# Shaping an antibody against ferredoxin

How does an antibody grip a surface where glycines leave the backbone exposed, and small nonpolar patches lie beside polar and acidic side chains? That is the chemical problem posed by this site on ferredoxin, an iron-sulfur electron carrier.

Target sequence: MKIIHSVEKCIGCGLCASICPDFWEMEDNDNKAHLKGQKSETEEEKEIIEESCAKEAAESCPVQAIEIL

Starting antibody Fv: VH: EVQLQESGPGLVKPSQSLSLTCTVTGYTNGPIINWNWLRQLPGNKLEWMGYILAKDVTRYNPSLKRRISITRDTSKNQFFLQLNSVTTEDTATYYCARGIIRGSIIIQYWGQGTSVTVSS VL: DIQMTQTTSSLSASLGDRVTISCRASQDIGKLLNWYQQKPDGTVKLLIYYASNLQSGVPSRFSGSGSGTDYSLTISNLDQDDIATYFCQQTKSIPLTFGGGTKLEIK

All structures and outcomes here are computed from modelled interfaces, not measured. Numbering runs sequentially along each chain instead of following an antibody scheme. Antibody residues are marked VH or VL, and unmarked residues belong to the target. Each round edits the baseline, the best design so far.

## Round 1: VH Ile32 to Arg

Problem: What happens when VH Ile32, in CDR-H1, becomes Arg?

Solution: The design is predicted to bind more tightly. The isoleucine rests against Leu15, whereas the arginine lies against Ser60 and hydrogen bonds to its backbone. Elsewhere, VL Ile94 gains contact with Asn31, and VH Arg59 leaves Gly14. A long polar side chain seems to suit this spot near the acidic helix. The edit joins the baseline.

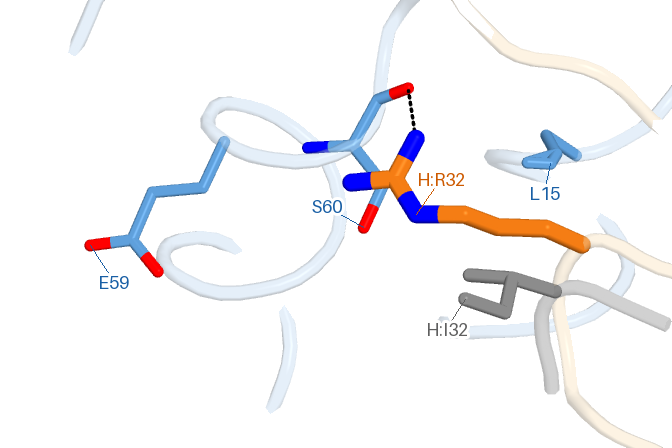
VH Ile32 to Arg near Leu15, Glu59 and Ser60, with the old side chain gray, the new one orange and target residues blue. These views use one predicted model apiece and draw its polar contacts as dashes; the text goes by what most predictions agree on, which may be fewer bonds.

## Round 2: VH Gly103 to Val and VH Ile105 to Phe

Problem: How does CDR-H3 respond to two larger nonpolar residues, VH Gly103 to Val and VH Ile105 to Phe?

Solution: The pair ranks lower and is dropped. The glycine grazes Pro62, while the valine finds no lasting partner. The phenylalanine covers Ile11 and Cys13, just as the isoleucine does. VH Leu53 picks up Leu15, but VL Ile94 loses Gly12. The added bulk may unsettle neighboring loops, though neither edit can be blamed individually.

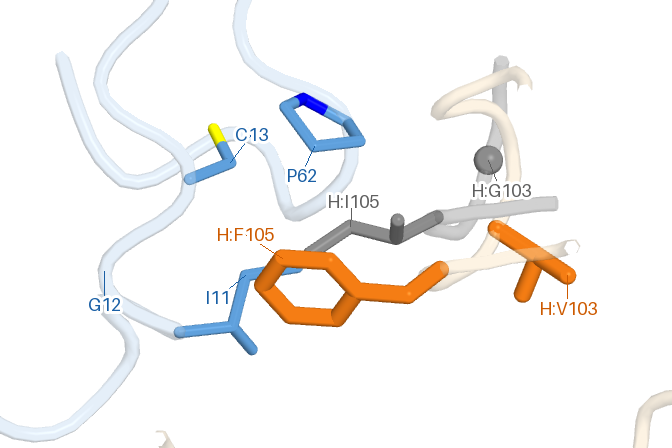
VH Gly103 to Val and VH Ile105 to Phe, with Ile11, Gly12, Cys13 and Pro62.

## Round 3: VL Ile94 to Thr

Problem: What does VL Ile94 to Thr do in CDR-L3?

Solution: It makes a much poorer predicted binder. The isoleucine fits against Gly12 and Asn31. With threonine, that packing gives way to a hydrogen bond between its own backbone and that of Ile11. Threonine is also branched, but smaller and more polar, and the new bond apparently cannot repay the lost cover. The isoleucine stays.

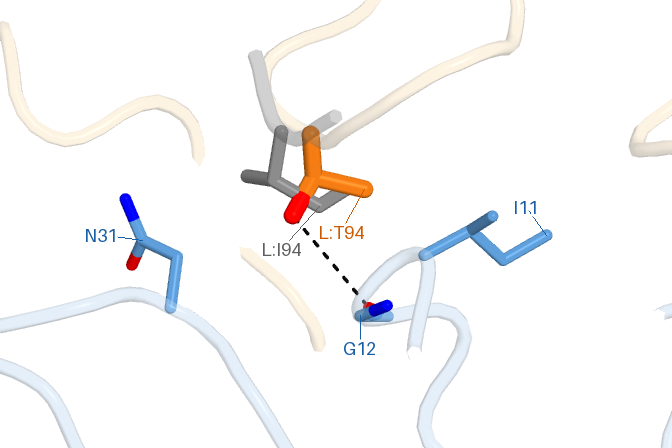
VL Ile94 to Thr, with Ile11, Gly12 and Asn31.

## Round 4: VH Val57 to Leu

Problem: How does the design fare with VH Val57 to Leu in CDR-H2?

Solution: It ranks far higher. Valine reaches only Ser18, while leucine spreads across Gly14, Ala17, Ser18 and Met26. Leucine is a carbon longer and branches farther from the backbone, which probably lets it fill this shallow, largely nonpolar patch. The edit is carried forward.

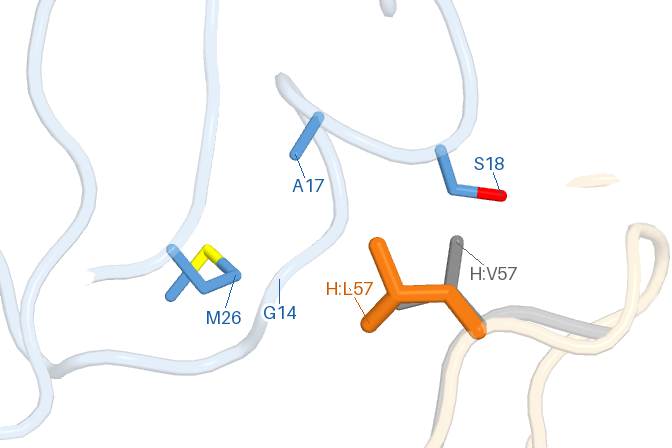
VH Val57 to Leu, with Gly14, Ala17, Ser18 and Met26.

## Round 5: VL Lys92 to Gly

Problem: What follows from removing a CDR-L3 side chain, with VL Lys92 to Gly?

Solution: The edit is predicted to be neutral. The lysine only brushes Cys10 and Ile11, and the glycine still brushes Ile11. This suggests that neither the charge nor the length of the lysine contributes much. The baseline is unchanged.

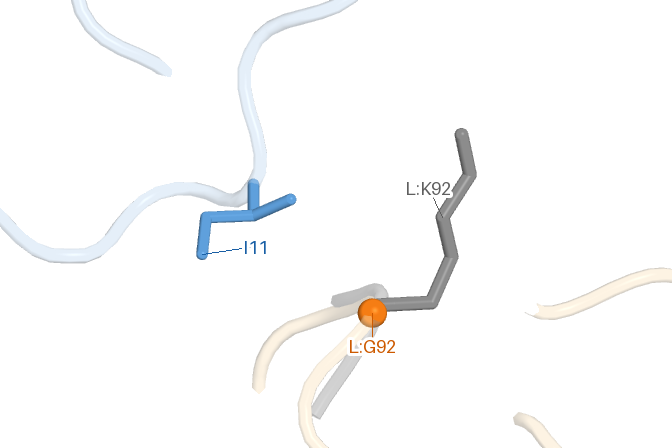
VL Lys92 to Gly, with Ile11.

## Round 6: VH Lys55 to Ile and VL Ile94 to Leu

Problem: What comes of combining VH Lys55 to Ile, in CDR-H2, with VL Ile94 to Leu, in CDR-L3?

Solution: The design is predicted to bind far more weakly, and both edits are discarded. In the baseline, the lysine skims Ser18 and Ile19, and the isoleucine meets Gly12 and Asn31. The edited antibody cannot be placed reliably on the target, so its contacts are unknown. Sensitivity at VL position 94 would agree with round 3, but the VH edit could also be responsible.

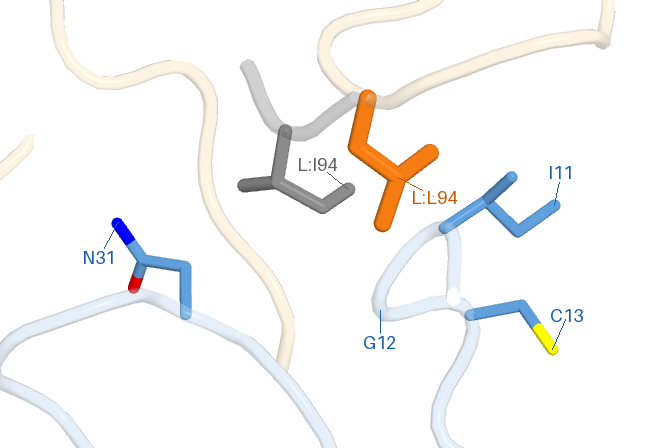
VL Ile94 to Leu, with Ile11, Gly12, Cys13 and Asn31.

## Round 7: VH Tyr51 to Phe and VH Leu57 to Ala

Problem: What is the effect of trimming CDR-H2 with VH Tyr51 to Phe and VH Leu57 to Ala?

Solution: Together they are predicted to be strongly deleterious. Phenylalanine keeps the ring against Cys13 but lacks the hydroxyl that bonds to its backbone. Alanine gives up the leucine's patch of Gly14, Ala17, Ser18 and Met26, retaining just a faint touch on Ser18. Either loss could matter, and their shares cannot be separated. Neither edit is kept.

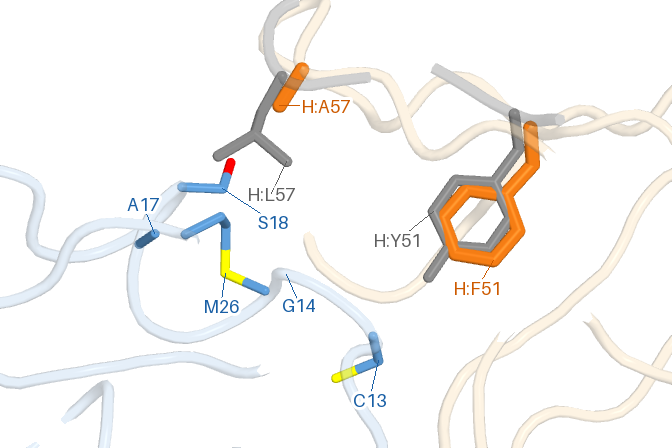
VH Tyr51 to Phe and VH Leu57 to Ala, with Cys13, Gly14, Ala17, Ser18 and Met26.

## Round 8: VH Tyr51 to Arg

Problem: How does VH Tyr51 to Arg compare with the baseline?

Solution: It ranks far lower. Like the tyrosine, the arginine lies against Cys13 and bonds to its backbone, and it adds a bond to the Gly12 backbone. Meanwhile, VH Arg59 loses its packing on Cys13 and its bonds to the backbones of Gly12 and Asn31. It instead forms a salt bridge with Asp28 and a different bond to Asn31. The new arginine seems to displace its like-charged neighbor from a better arrangement, so the tyrosine remains.

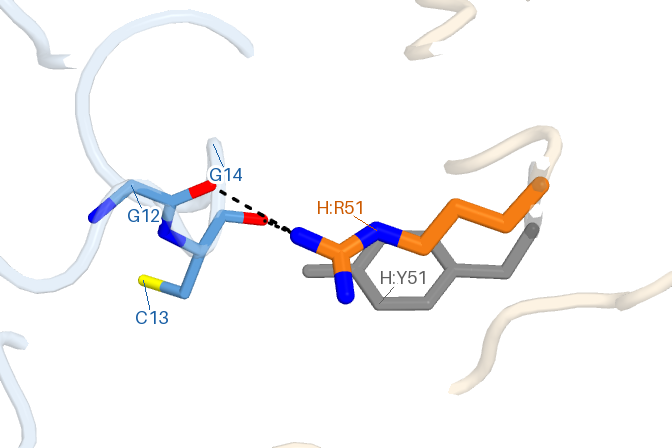
VH Tyr51 to Arg, with Gly12, Cys13 and Gly14.

## Round 9: VL Thr91 to Lys

Problem: What does VL Thr91 to Lys bring to CDR-L3?

Solution: Predicted binding is much weaker, and the edit is set aside. Both residues make only marginal contact with Ile11, so the contacts do not explain the result. Perhaps a long, charged side chain fits badly among the antibody's own loops.

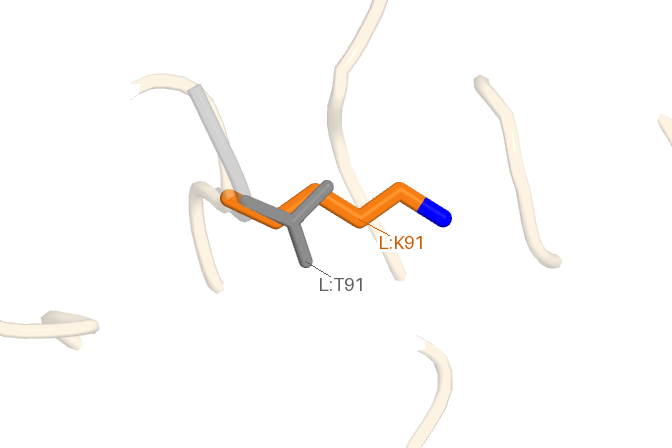
VL Thr91 to Lys, with no target residue near enough to draw.

## Round 10: VH Ile101 to Tyr

Problem: What happens when CDR-H3 takes an aromatic ring through VH Ile101 to Tyr?

Solution: The result is a far poorer predicted binder. The isoleucine nestles among Cys13, Leu15 and Pro62, a natural setting for a compact nonpolar group. With tyrosine, no trustworthy arrangement of the complex emerges. The rigid ring may be too large for the space, although no contacts are available to confirm this. The baseline keeps isoleucine.

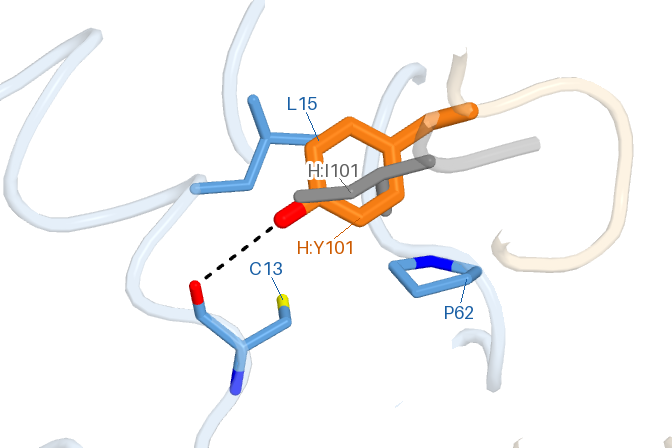
VH Ile101 to Tyr, with Cys13, Leu15 and Pro62.

## Round 11: VH Thr28 to Ser and VH Gly103 to Glu

Problem: How do VH Thr28 to Ser, in CDR-H1, and VH Gly103 to Glu, in CDR-H3, fare together?

Solution: The pair is predicted to be beneficial, and both edits enter the baseline. Neither threonine nor serine holds a steady contact with the target, and the glutamate merely grazes Pro62, as the glycine does. The contacts leave the gain unexplained. An effect on loop shape is possible, but neither edit can be credited alone.

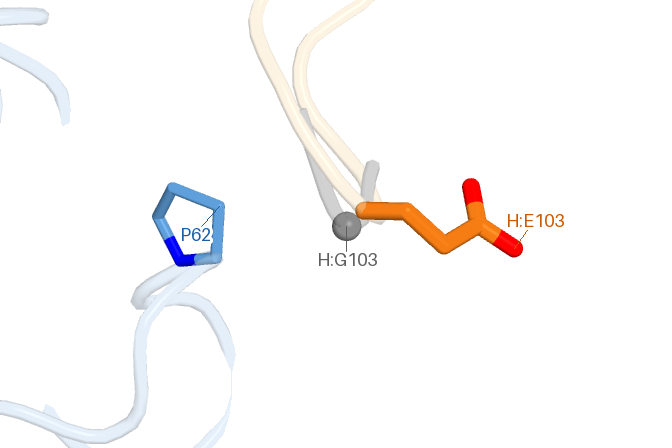
VH Gly103 to Glu, with Pro62.

## Round 12: VH Arg32 to Gln

Problem: What does VH Arg32 to Gln do in CDR-H1?

Solution: The design ranks about the same, so arginine is retained. Glutamine gives up the packing and backbone bond at Ser60, and only lightly touches that residue and Leu15. This refines the lesson of round 1: neither the bond nor the positive charge appears essential. The earlier gain may owe more to replacing isoleucine with a flexible polar residue.

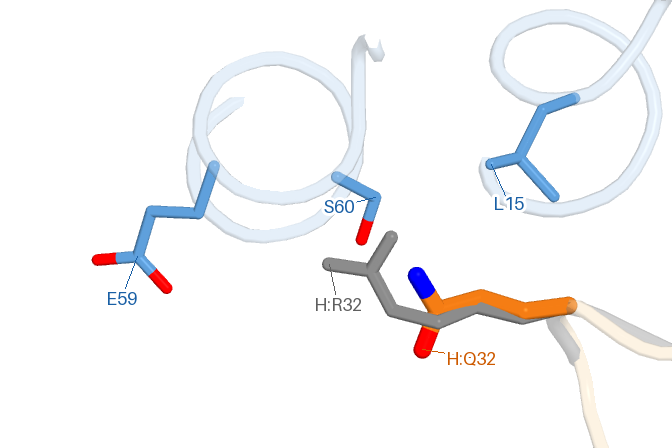
VH Arg32 to Gln, with Leu15, Glu59 and Ser60.

## Round 13: VH Leu57 to Gln

Problem: How does a polar side chain of similar size perform, with VH Leu57 to Gln?

Solution: The design is predicted to bind more weakly. Glutamine holds on to Ser18 but loses Gly14, Ala17 and Met26. Its amide is probably a poor match for the methyl group of alanine and the nonpolar side chain of methionine. Leucine stays in place.

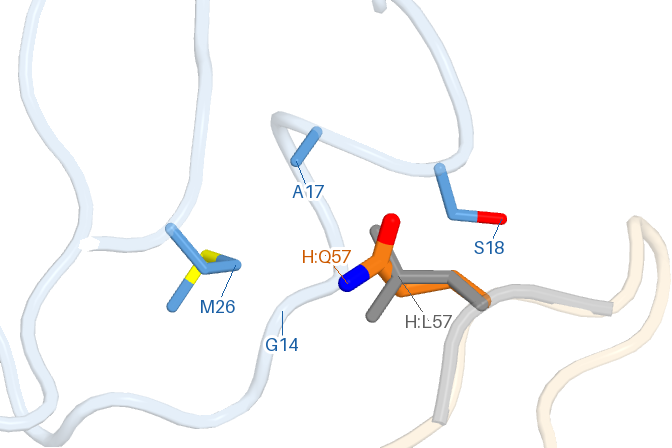
VH Leu57 to Gln, with Gly14, Ala17, Ser18 and Met26.

## Round 14: VH Leu57 to Tyr

Problem: What about a larger residue there, with VH Leu57 to Tyr?

Solution: This variant ranks lower and is not adopted. Tyrosine preserves contact with Ala17, Ser18 and Met26 but misses Gly14, and nearby VH Leu53 loses both Gly14 and Ser18. The ring appears to crowd its neighbor off the target, so extra size costs the loop some of its fit.

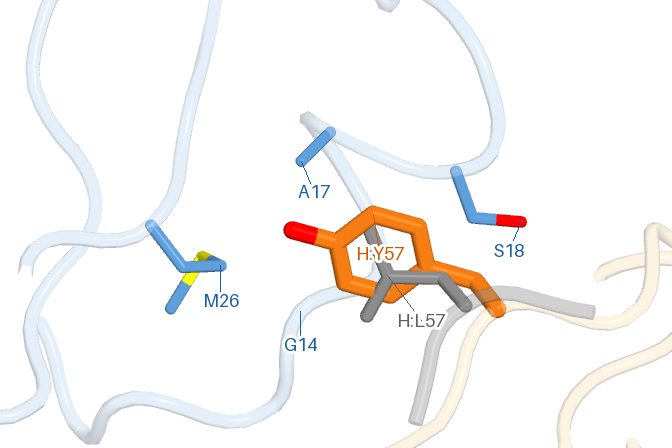
VH Leu57 to Tyr, with Gly14, Ala17, Ser18 and Met26.

## Round 15: VL Thr91 to Ser

Problem: What is the effect of VL Thr91 to Ser in CDR-L3?

Solution: Predicted binding is essentially unchanged, and threonine stays. Serine, like threonine, scarcely reaches Ile11. Read alongside the lysine result, this suggests that the position accepts small, uncharged residues and does not need threonine's methyl group.

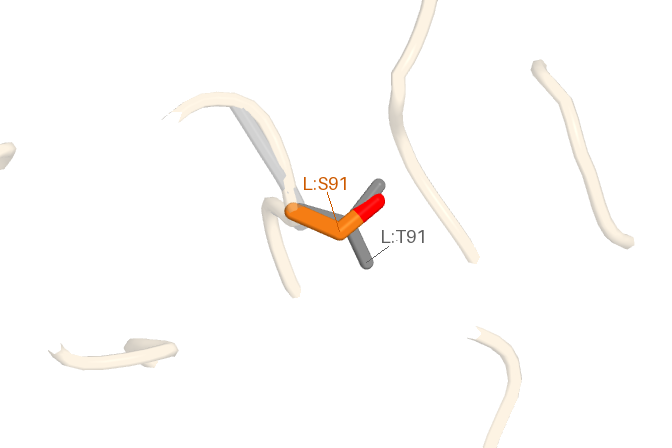
VL Thr91 to Ser, with no target residue close enough to show.

## The resulting design

The best design is the baseline from round 11, carrying VH Thr28 to Ser, VH Ile32 to Arg, VH Val57 to Leu and VH Gly103 to Glu. It ranks far higher than the starting antibody, and its interface is predicted with confidence.

Final sequences: VH: EVQLQESGPGLVKPSQSLSLTCTVTGYSNGPRINWNWLRQLPGNKLEWMGYILAKDLTRYNPSLKRRISITRDTSKNQFFLQLNSVTTEDTATYYCARGIIRESIIIQYWGQGTSVTVSS VL: DIQMTQTTSSLSASLGDRVTISCRASQDIGKLLNWYQQKPDGTVKLLIYYASNLQSGVPSRFSGSGSGTDYSLTISNLDQDDIATYFCQQTKSIPLTFGGGTKLEIK

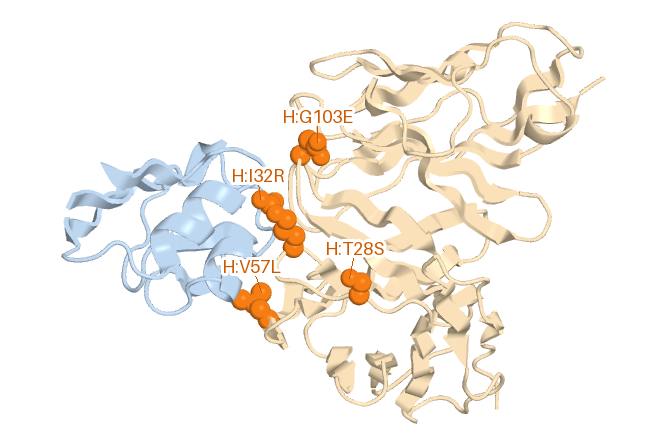
The final complex, with the target pale blue, the antibody pale orange and side chains that differ from the start as orange spheres.

## What this target wants from a binder

The predictions favor closely fitted aliphatic side chains around the target's stretch from Ile11 to Ser18. These are VH Leu57 across Gly14, Ala17, Ser18 and Met26, VH Ile101 among Cys13, Leu15 and Pro62, and VL Ile94 against Gly12 and Asn31. VH Leu53 and VH Ile105 complete this cover.

Polar groups anchor the modelled complex. VH Tyr51 bonds to the Cys13 backbone, VH Arg59 bonds to the backbones of Gly12 and Asn31, and framework residue VH Lys65 pairs with Asp28. VH position 32 appears to prefer a flexible polar residue, and VL position 91 a small one. VH Ser28 and VH Glu103 are supported only as a pair.

The predictions disfavor tyrosine at VH positions 57 and 101, shorter or polar replacements for VH Leu57, threonine at VL position 94, arginine at VH position 51 and lysine at VL position 91. A new hydrogen bond is not expected to help here if it costs existing packing or displaces a well-placed neighbor.